Tuning an antibody against Staphylococcus aureus SarX

The starting design is an antibody Fv that sits across a mostly helical face of SarX, an HTH-type transcriptional regulator from Staphylococcus aureus. Every structure and binding effect described here is computed, with nothing measured.

Target sequence: MNTEKLETLLGFYKQYKALSEYIDKKYKLSLNDLAVLDLTMKHCKDEKVLMQSFLKTAMDELDLSRTKLLVSIRRLIEKERLSKVRSSKDERKIYIYLNNDDISKFNALFEDVEQFLNI

Starting design: VH: QVQLVQSGAEVKKPGASVKVSCKAFGYDFDYYTMHWVRQAPGQGLEWVGWIRPYSGKTRYAQKFQGRVTMTRDTSISTAYMELSRLRSDDTAVYYCARRGRFFLVGLDSWGQGTMVTVSS VL: DIQMTQSPSSVSASVGDRVTIACQASQYINFNLNWYQQRPGKAPQLLIYAVLFLQSGVPSRFSGSGSGTDFTLTINSLQPEDFATYYCQQQNNGLWTFGGGTKLEIK

Folding the sequences together gives this model.
């Protein structure tokens, strides 16, 4: 590994840490929470999605454990950034979705992140 | 699947205005910043500015401040760039280009370009 | 504004050659540098982002390096389809600028 490539990777690491600290301080969210939320925008914006289906997709796309994903999903629901509903016919079926307020909060958060990164 | 389709070529006289459109397909238009980049014949690329379709927020290169206006119509997934008080040195191909959604990605999808010719 | 200076402005090379293109920023831009390839008559295409990452579908003979103000694009073992113009571009401060371009011609 040459020195220039290592310096570039260290630059990414420092920016990643700075963003992580900013998001934690301002929103009490982790970067994993941000990644999960971004993925919900891709898959859950227009319709409810079964939790188990979303978890399989997220484990594959984000390379995160089921446990870490569930921690993030619970935090996002607690902070009213993601919504869930339980099936009245089968209580084992949980759906996740984004209501209009969730989407508005996501867009505000994402623009703040872009502003922080000055891009 | 991502595609940006621009309006056709324009011929204008000095002092006129031109409005170029860019229609987006295959992605969520509102959530990707759209850039405009021009290229005069035989010359390099020149950044004109960007628009964030969700908020409508814009930023322009200083060279174009006061002459360029970027807008969008989210209902038809279309971005617009209007350049006023045209001069002969505004003759160029004007590209729309989408910035990737994640922080580190550049302009990952480009329109086919719109030739704008300014001549007397 | 941050100025981007590319060198050389043109280079003549043969298939199989190794070519290096330099890009210099007028001030520190960290890793906020991208490379684009433009074939004659075509729109530009993103080649490398954030100094060193290849865009999807870009062959591994392309690589990027550098940091801060000095950056390099390297093409190992040139192919006929690599004869194009290459542009660097910075995005450090929300005001984007491109380098002047480097035209790579067949020898």

Antibody residues are marked HC for the heavy chain or LC for the light chain, and unmarked residues belong to the target. Numbering is sequential along each chain.

The heavy chain supplies the salt bridges: HC Asp28 with Lys45, HC Arg101 with Asp38, and HC Arg52 and HC Arg99 with Glu114. The light chain covers the target's first helix around Thr8, Gly11 and Phe12, while its CDR3 loop meets the target's tail, Asn118 and Ile119.

The first variant combines HC Asp28Ser with LC Phe31Leu, and predicted binding is weaker than at the start. HC Asp28 pairs with Lys45, and LC Phe31 lies against Gly11, Phe12 and Gln15. Serine gives up the charge and leucine offers less surface, but the model cannot place this variant reliably, so the cause stays open.

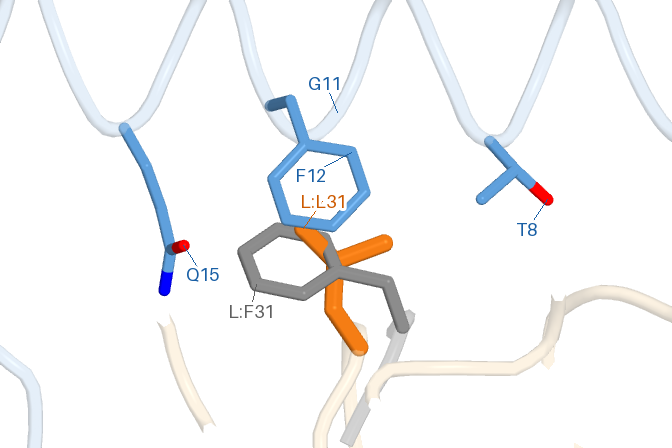
LC Phe31Leu is shown with the old side chain in gray, the new one in orange, and target Thr8, Gly11, Phe12 and Gln15 in blue. The close-ups each come from a single predicted structure, whose polar contacts are dashed; some don't hold up in repeat predictions, and the text doesn't count them.

HC Tyr54Leu, HC Arg101Trp and LC Phe31Tyr together are strongly disfavored by the calculation. In the starting design, HC Tyr54 rests on Asn107, and HC Arg101 lies along Phe106 and Phe110 while reaching Asp38. A rigid tryptophan may fit poorly where a flexible arginine threads through, though no dependable structure is available to separate that from the other swaps.

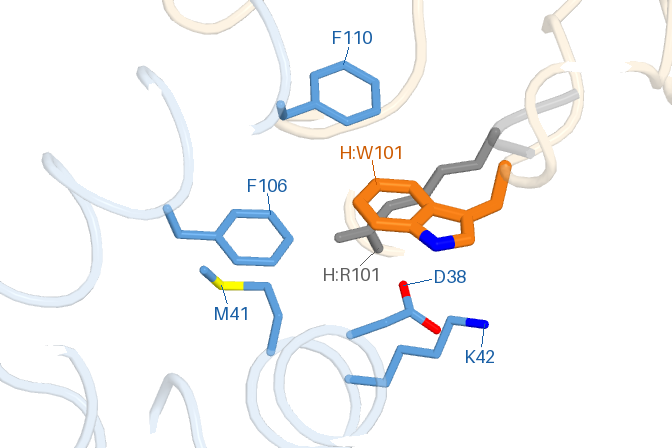
HC Arg101Trp is shown with target Asp38, Met41, Lys42, Phe106 and Phe110.

With HC Arg52Val, HC Arg59Lys and LC Asn30Leu, the predicted effect is negative. HC Arg52 pairs with Glu114 and hydrogen bonds to the Ile119 backbone, whereas the other two positions only graze the target. A valine side chain can form neither bond, which makes it a plausible cause, but the new arrangement is uncertain.

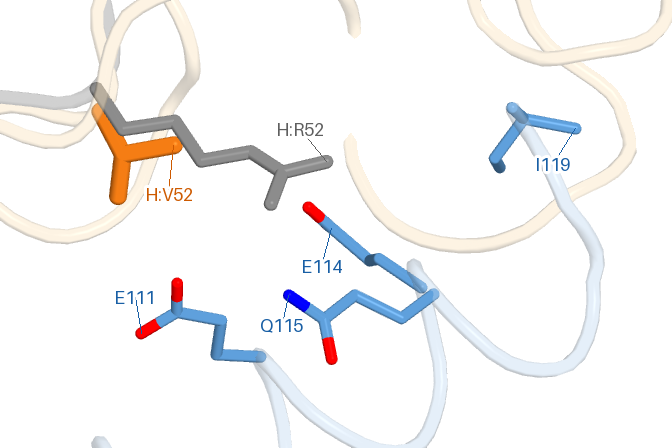
HC Arg52Val appears beside target Glu111, Glu114, Gln115 and Ile119.

A variant carrying HC Leu104Met, LC Gln91Lys and LC Asn93Gln leaves predicted binding about the same. LC Lys91 now rests against Ile119 and LC Gln93 against Asn118, firming up faint contacts. Meanwhile Phe12 loses its packing with HC Leu104, LC Ala50 and LC Phe53. Gains at the tail may cancel losses at the first helix, and the starting design stays.

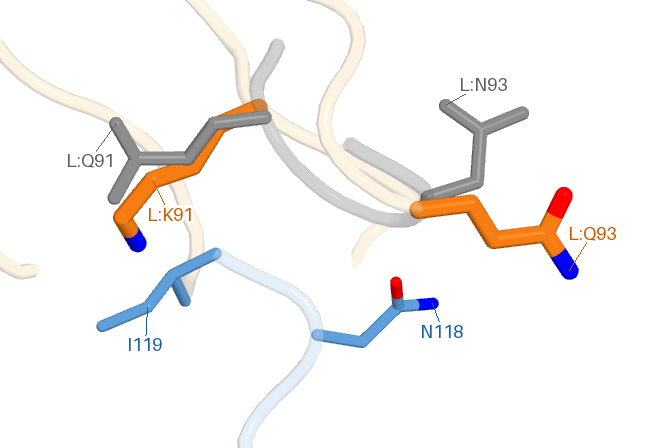
LC Gln91Lys and LC Asn93Gln are drawn with target Asn118 and Ile119.

Pairing HC Thr33Tyr with LC Phe31Leu makes predicted binding stronger. The short HC Thr33 hardly reaches Glu114, but tyrosine is long enough to lie against it and donate a hydrogen bond. LC Leu31 keeps Gly11 and Phe12 covered while letting go of Gln15. Elsewhere, HC Asp30 gains a salt bridge to Lys45, and HC Arg52 loses its bridge to Glu114. The leucine also appears in the weaker first variant, so the tyrosine is the likelier contributor, although neither is tested alone. Both swaps go into the best design so far.

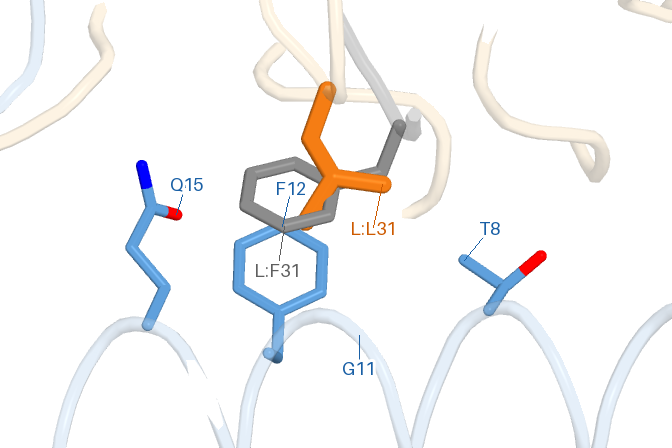
LC Phe31Leu is shown against target Thr8, Gly11, Phe12 and Gln15.

On that background, the variant with HC Asp28Tyr, LC Asn32Ser and LC Asn93Leu is inferior by the score. HC Tyr28 trades the Lys45 salt bridge for packing and hydrogen bonds around Lys45 and Asp46. LC Leu93 adds packing on Asn118, while LC Ser32 only brushes Ile119. Both variants that remove the charge of HC Asp28 fall behind, suggesting that neutral contacts replace it poorly.

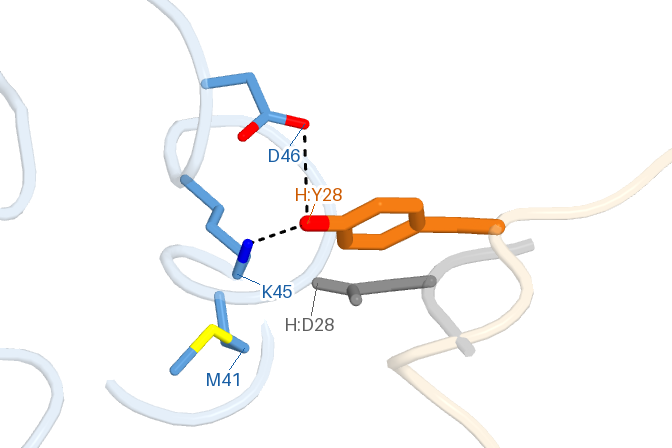
HC Asp28Tyr is drawn with target Met41, Lys45 and Asp46.

HC Tyr31Phe, HC Tyr54His and LC Gly94Leu make the antibody far less likely to bind, by the model. HC Tyr31 lies on Met41 and hydrogen bonds to Lys45, HC Tyr54 covers Ile103 and Asn107, and LC Gly94 sits at the edge of Ile119. The lost hydroxyl, the smaller ring or the bulk replacing glycine could each matter, and no trustworthy structure emerges to decide among them.

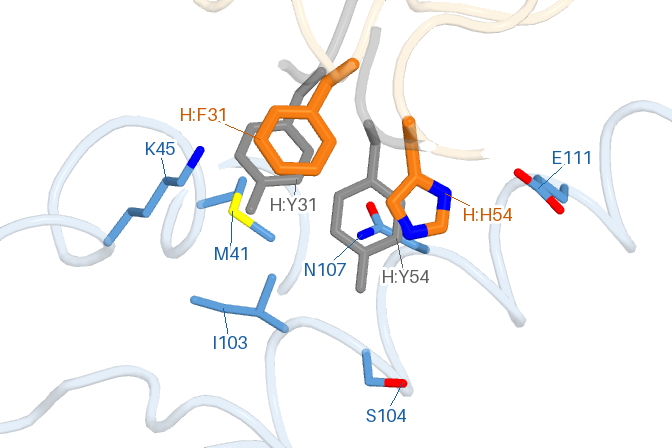
HC Tyr31Phe and HC Tyr54His appear with target Met41, Lys45, Ile103, Ser104, Asn107 and Glu111.

With LC Asn30Ser and LC Gly94Val, predicted binding is much weaker. The original residues only skim Gln15 and Ile119, respectively, and the variant's placement is unresolved, so contacts do not explain the drop. Glycine permits backbone shapes that branched valine resists, and since both replacements of LC Gly94 accompany large setbacks, the loop may need that freedom.

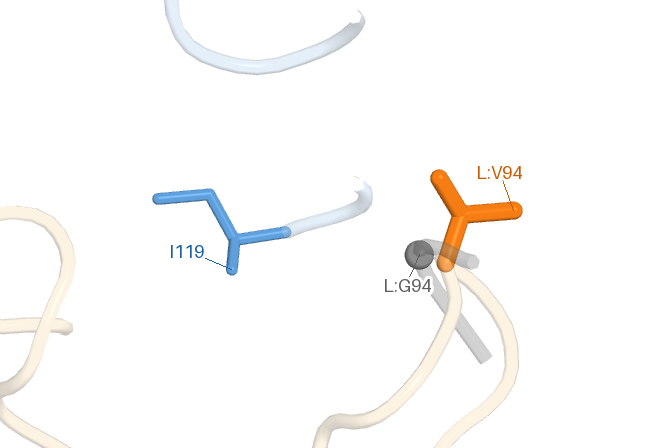
LC Gly94Val is shown next to target Ile119.

The combination of HC Arg99Tyr, HC Arg101Leu and LC Leu52Phe has a large negative predicted effect. It removes the CDR3 arginines that pair with Glu114 and Asp38, and enlarges a leucine lying against Thr8 and Phe12. Losing both positive charges beside acidic partners is a reasonable explanation, though the model gives no reliable view of the new contacts.

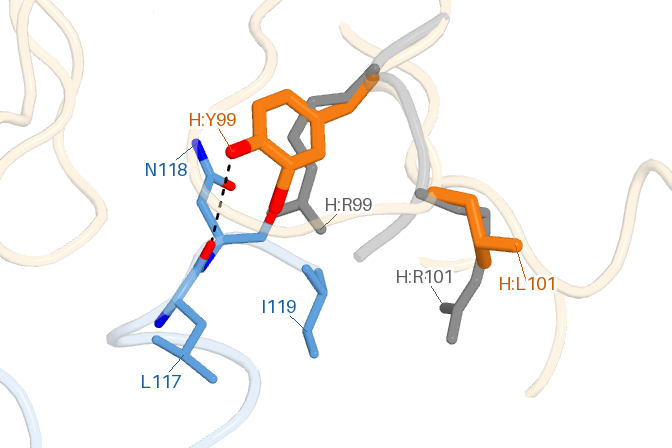
HC Arg99Tyr and HC Arg101Leu are drawn with target Leu117, Asn118 and Ile119, with the old binder laid onto the new pose.

Next come HC Asp28Glu, HC Phe102Tyr and LC Asn30Leu, which the calculation heavily disfavors. Glutamate keeps the charge facing Lys45 but lengthens its reach, and LC Asn30 has little contact to lose. HC Phe102 rests on Phe110, where an added hydroxyl might be costly to bury. With the binding geometry uncertain, that remains a guess.

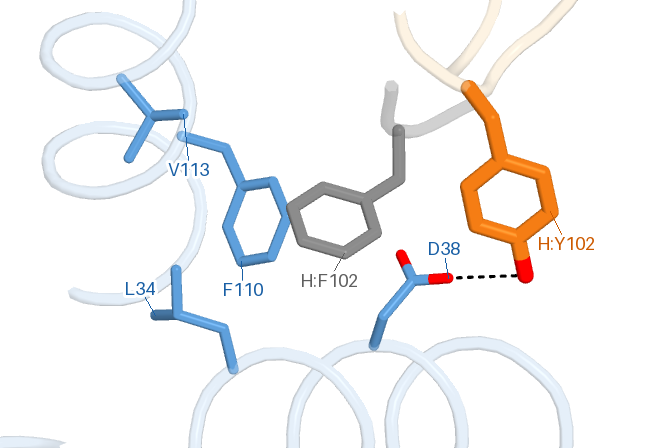
HC Phe102Tyr appears among target Leu34, Asp38, Phe110 and Val113.

A variant with HC Pro53Thr, LC Gln91Val and LC Asn92Gln is favored by the calculation. LC Val91 settles against Ile119, replacing a glancing polar contact with a hydrophobic match. LC Gln92 loses the hydrogen bond to Asn118. HC position 53 has no lasting target contact before or after, but removing its proline may let the loop adjust, as neighboring HC Tyr54 gains a hydrogen bond to Glu111. The improvement comes despite lost salt bridges from HC Lys57 to Glu111 and from HC Arg101 to Asp38. All three swaps carry forward, with their individual shares unknown.

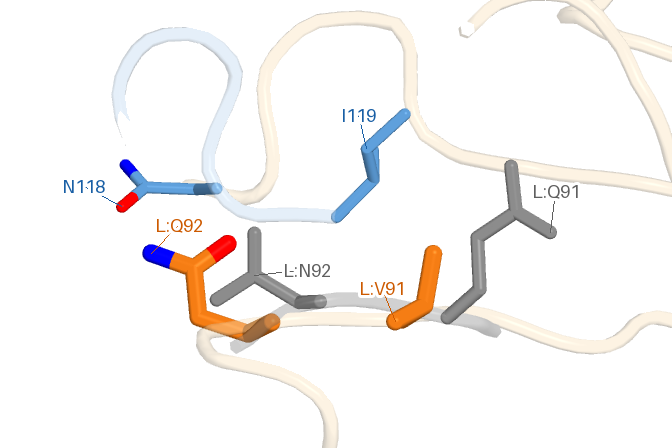
LC Gln91Val and LC Asn92Gln are shown with target Asn118 and Ile119.

Adding HC Tyr33Ile, LC Phe53Ile and LC Asn93Arg gives a roughly neutral predicted effect. HC Ile33 loses the hydrogen bond to Glu114, and LC Ile53 comes away from Phe12. LC Arg93 keeps the backbone hydrogen bond to Asn118, which needs no particular side chain. HC Arg101 regains Asp38 and HC Val105 reaches Ile119, perhaps offsetting the losses. The swaps are not kept.

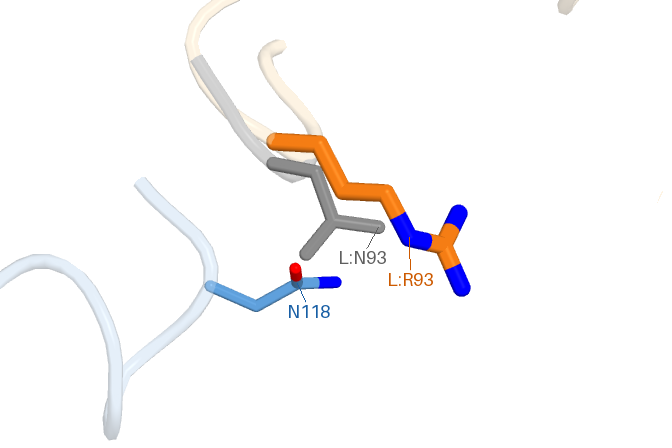
LC Asn93Arg is drawn beside target Asn118.

HC Leu104Asn, LC Leu31Gln and LC Asn32Phe come out about level by the score. HC Asn104 gives up the leucine's contact with Phe12. LC Gln31 still covers Gly11 and Phe12, reaches Gln15 and bonds to the Thr8 backbone. LC Phe32 exchanges hydrogen bonds to the Leu117 and Asn118 backbone for packing on Leu117, while staying against Ile119. These look like even trades, and the best design so far stands.

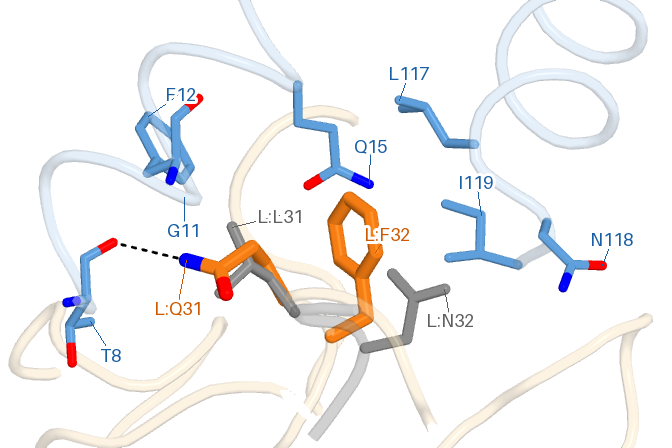
LC Leu31Gln and LC Asn32Phe appear with target Thr8, Gly11, Phe12, Gln15, Leu117, Asn118 and Ile119.

With HC Arg52Tyr and HC Phe103Leu, predicted binding is essentially unchanged. HC Arg52, by now paired with Glu111, gives way to a tyrosine that touches and hydrogen bonds to Asn107. The smaller HC Leu103 retains Tyr16 but loses Leu117. New contacts between HC Tyr31 and Asp38 may help balance this, and the pair is not adopted.

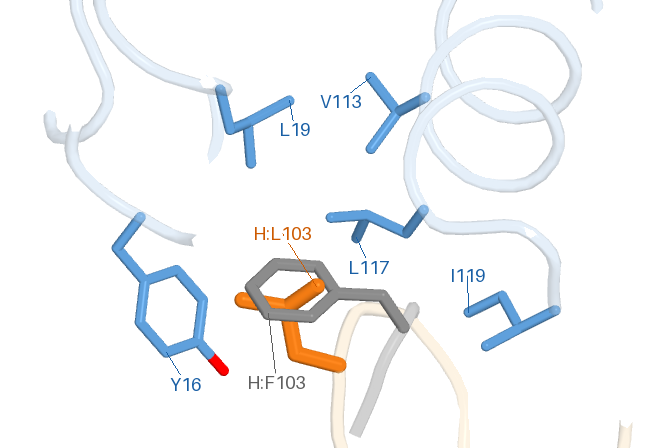
HC Phe103Leu is shown with target Tyr16, Leu19, Val113, Leu117 and Ile119.

Combining HC Phe103Leu with LC Val91Gly makes the design less likely to bind, by the model. Here HC Leu103 lies against Leu117 and Ile119, while LC Gly91 has no side chain to continue the valine's packing on Ile119. Since the leucine is tolerated in the previous variant, the missing valine is the likelier cause.

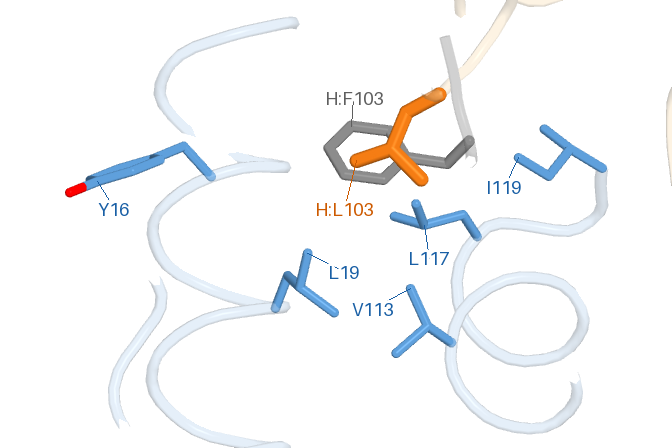
Target Tyr16, Leu19, Val113, Leu117 and Ile119 are drawn around HC Phe103Leu.

The variant joining HC Tyr33Ile, HC Arg52Tyr and HC Phe103Leu is superior by the score and becomes the best design so far. HC Ile33 gives up the hydrogen bond to Glu114 and HC Tyr52 the salt bridge to Glu111, and both now press against Phe110. HC Lys57 takes over the pairing with Glu111, HC Leu103 holds Leu117, and HC Phe102 gains Phe106 and Val113.

Only HC Tyr33Ile separates this from the earlier neutral pair of HC Arg52Tyr and HC Phe103Leu, so it makes the difference in this setting. Yet it brings no net gain in the variant that retains HC Arg52. The isoleucine and tyrosine probably cooperate, forming a hydrophobic cover for Phe110.

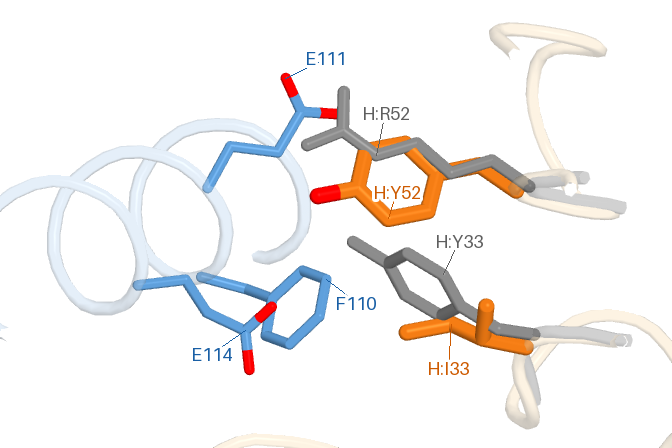
HC Arg52Tyr and HC Tyr33Ile are shown with target Phe110, Glu111 and Glu114.

With HC Arg99Lys, HC Phe102Met and LC Asn30Thr, predicted binding is far weaker. Lysine keeps the charge of HC Arg99 but scarcely reaches Glu114. HC Met102 retains none of the ring's steady packing on Asp38, Phe106, Phe110 and Val113, and LC Thr30 loses a faint touch on Gln15. The whole antibody shifts, separating HC Ile33 from Phe110. Shape seems to matter in this heavy-chain loop as well as charge and hydrophobicity, though no swap is isolated.

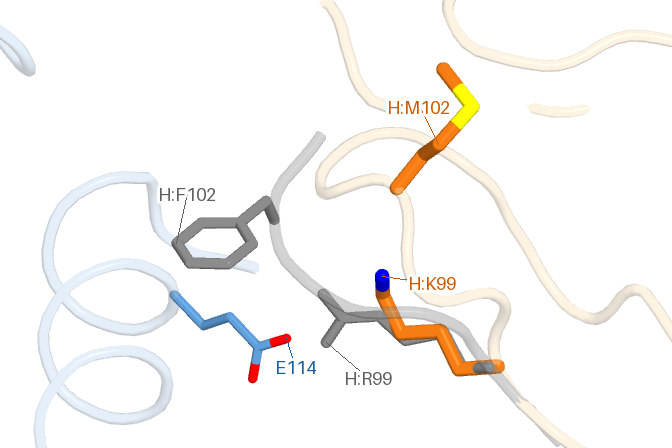
HC Phe102Met and HC Arg99Lys are drawn with target Glu114, with the old binder laid onto the new pose.

The best design overall differs from the start by HC Thr33Ile, HC Arg52Tyr, HC Pro53Thr, HC Phe103Leu, LC Phe31Leu, LC Gln91Val and LC Asn92Gln. Its predicted binding is much stronger than the starting design's, and the model has moderate confidence in its interface.

Final design: VH: QVQLVQSGAEVKKPGASVKVSCKAFGYDFDYYIMHWVRQAPGQGLEWVGWIYTYSGKTRYAQKFQGRVTMTRDTSISTAYMELSRLRSDDTAVYYCARRGRFLLVGLDSWGQGTMVTVSS VL: DIQMTQSPSSVSASVGDRVTIACQASQYINLNLNWYQQRPGKAPQLLIYAVLFLQSGVPSRFSGSGSGTDFTLTINSLQPEDFATYYCQQVQNGLWTFGGGTKLEIK

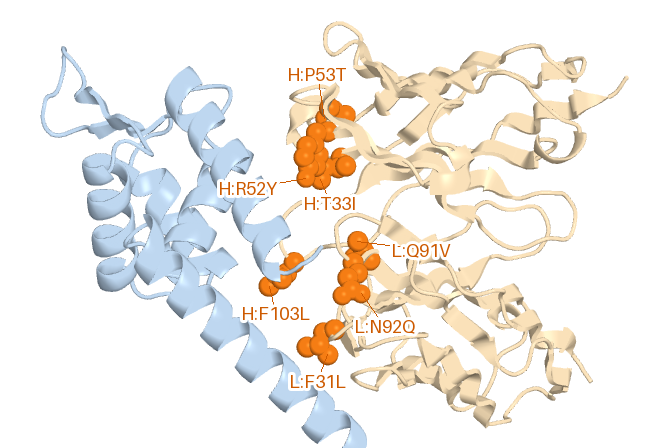
The whole final complex shows the target in pale blue, the binder in pale orange, and side chains that differ from the start as orange spheres.

Against this face of SarX, the predictions favor hydrophobic packing bordered by charge pairs. Phe110 is central, covered by aliphatic HC Ile33, the rings of HC Tyr52, HC Tyr54 and HC Phe102, and the long side chain of HC Arg101, whose salt bridge to Asp38 appears dispensable. Around it, HC Arg99 pairs with Glu114, HC Lys57 with Glu111 and HC Asp28 with Lys45, while HC Tyr31 hydrogen bonds to Asp38. The favored light chain puts nonpolar side chains at LC positions 31 and 50 to 53 over Thr8 and Phe12, a compact valine at LC position 91 against Ile119, and the backbone of LC Asn93 and LC Gly94 along the tail.

The predictions disfavor variants that replace HC Asp28, HC Arg99, HC Arg101, HC Phe102 or HC Tyr54, add bulk at LC Gly94, or strip the side chain from LC Val91. Variants that change LC Asn30 also fall behind, with no clear reason in its contacts. These cautions all come from grouped swaps, so they mark risks without fixing blame. Around Phe110, the predictions favor changing HC positions 33 and 52 together.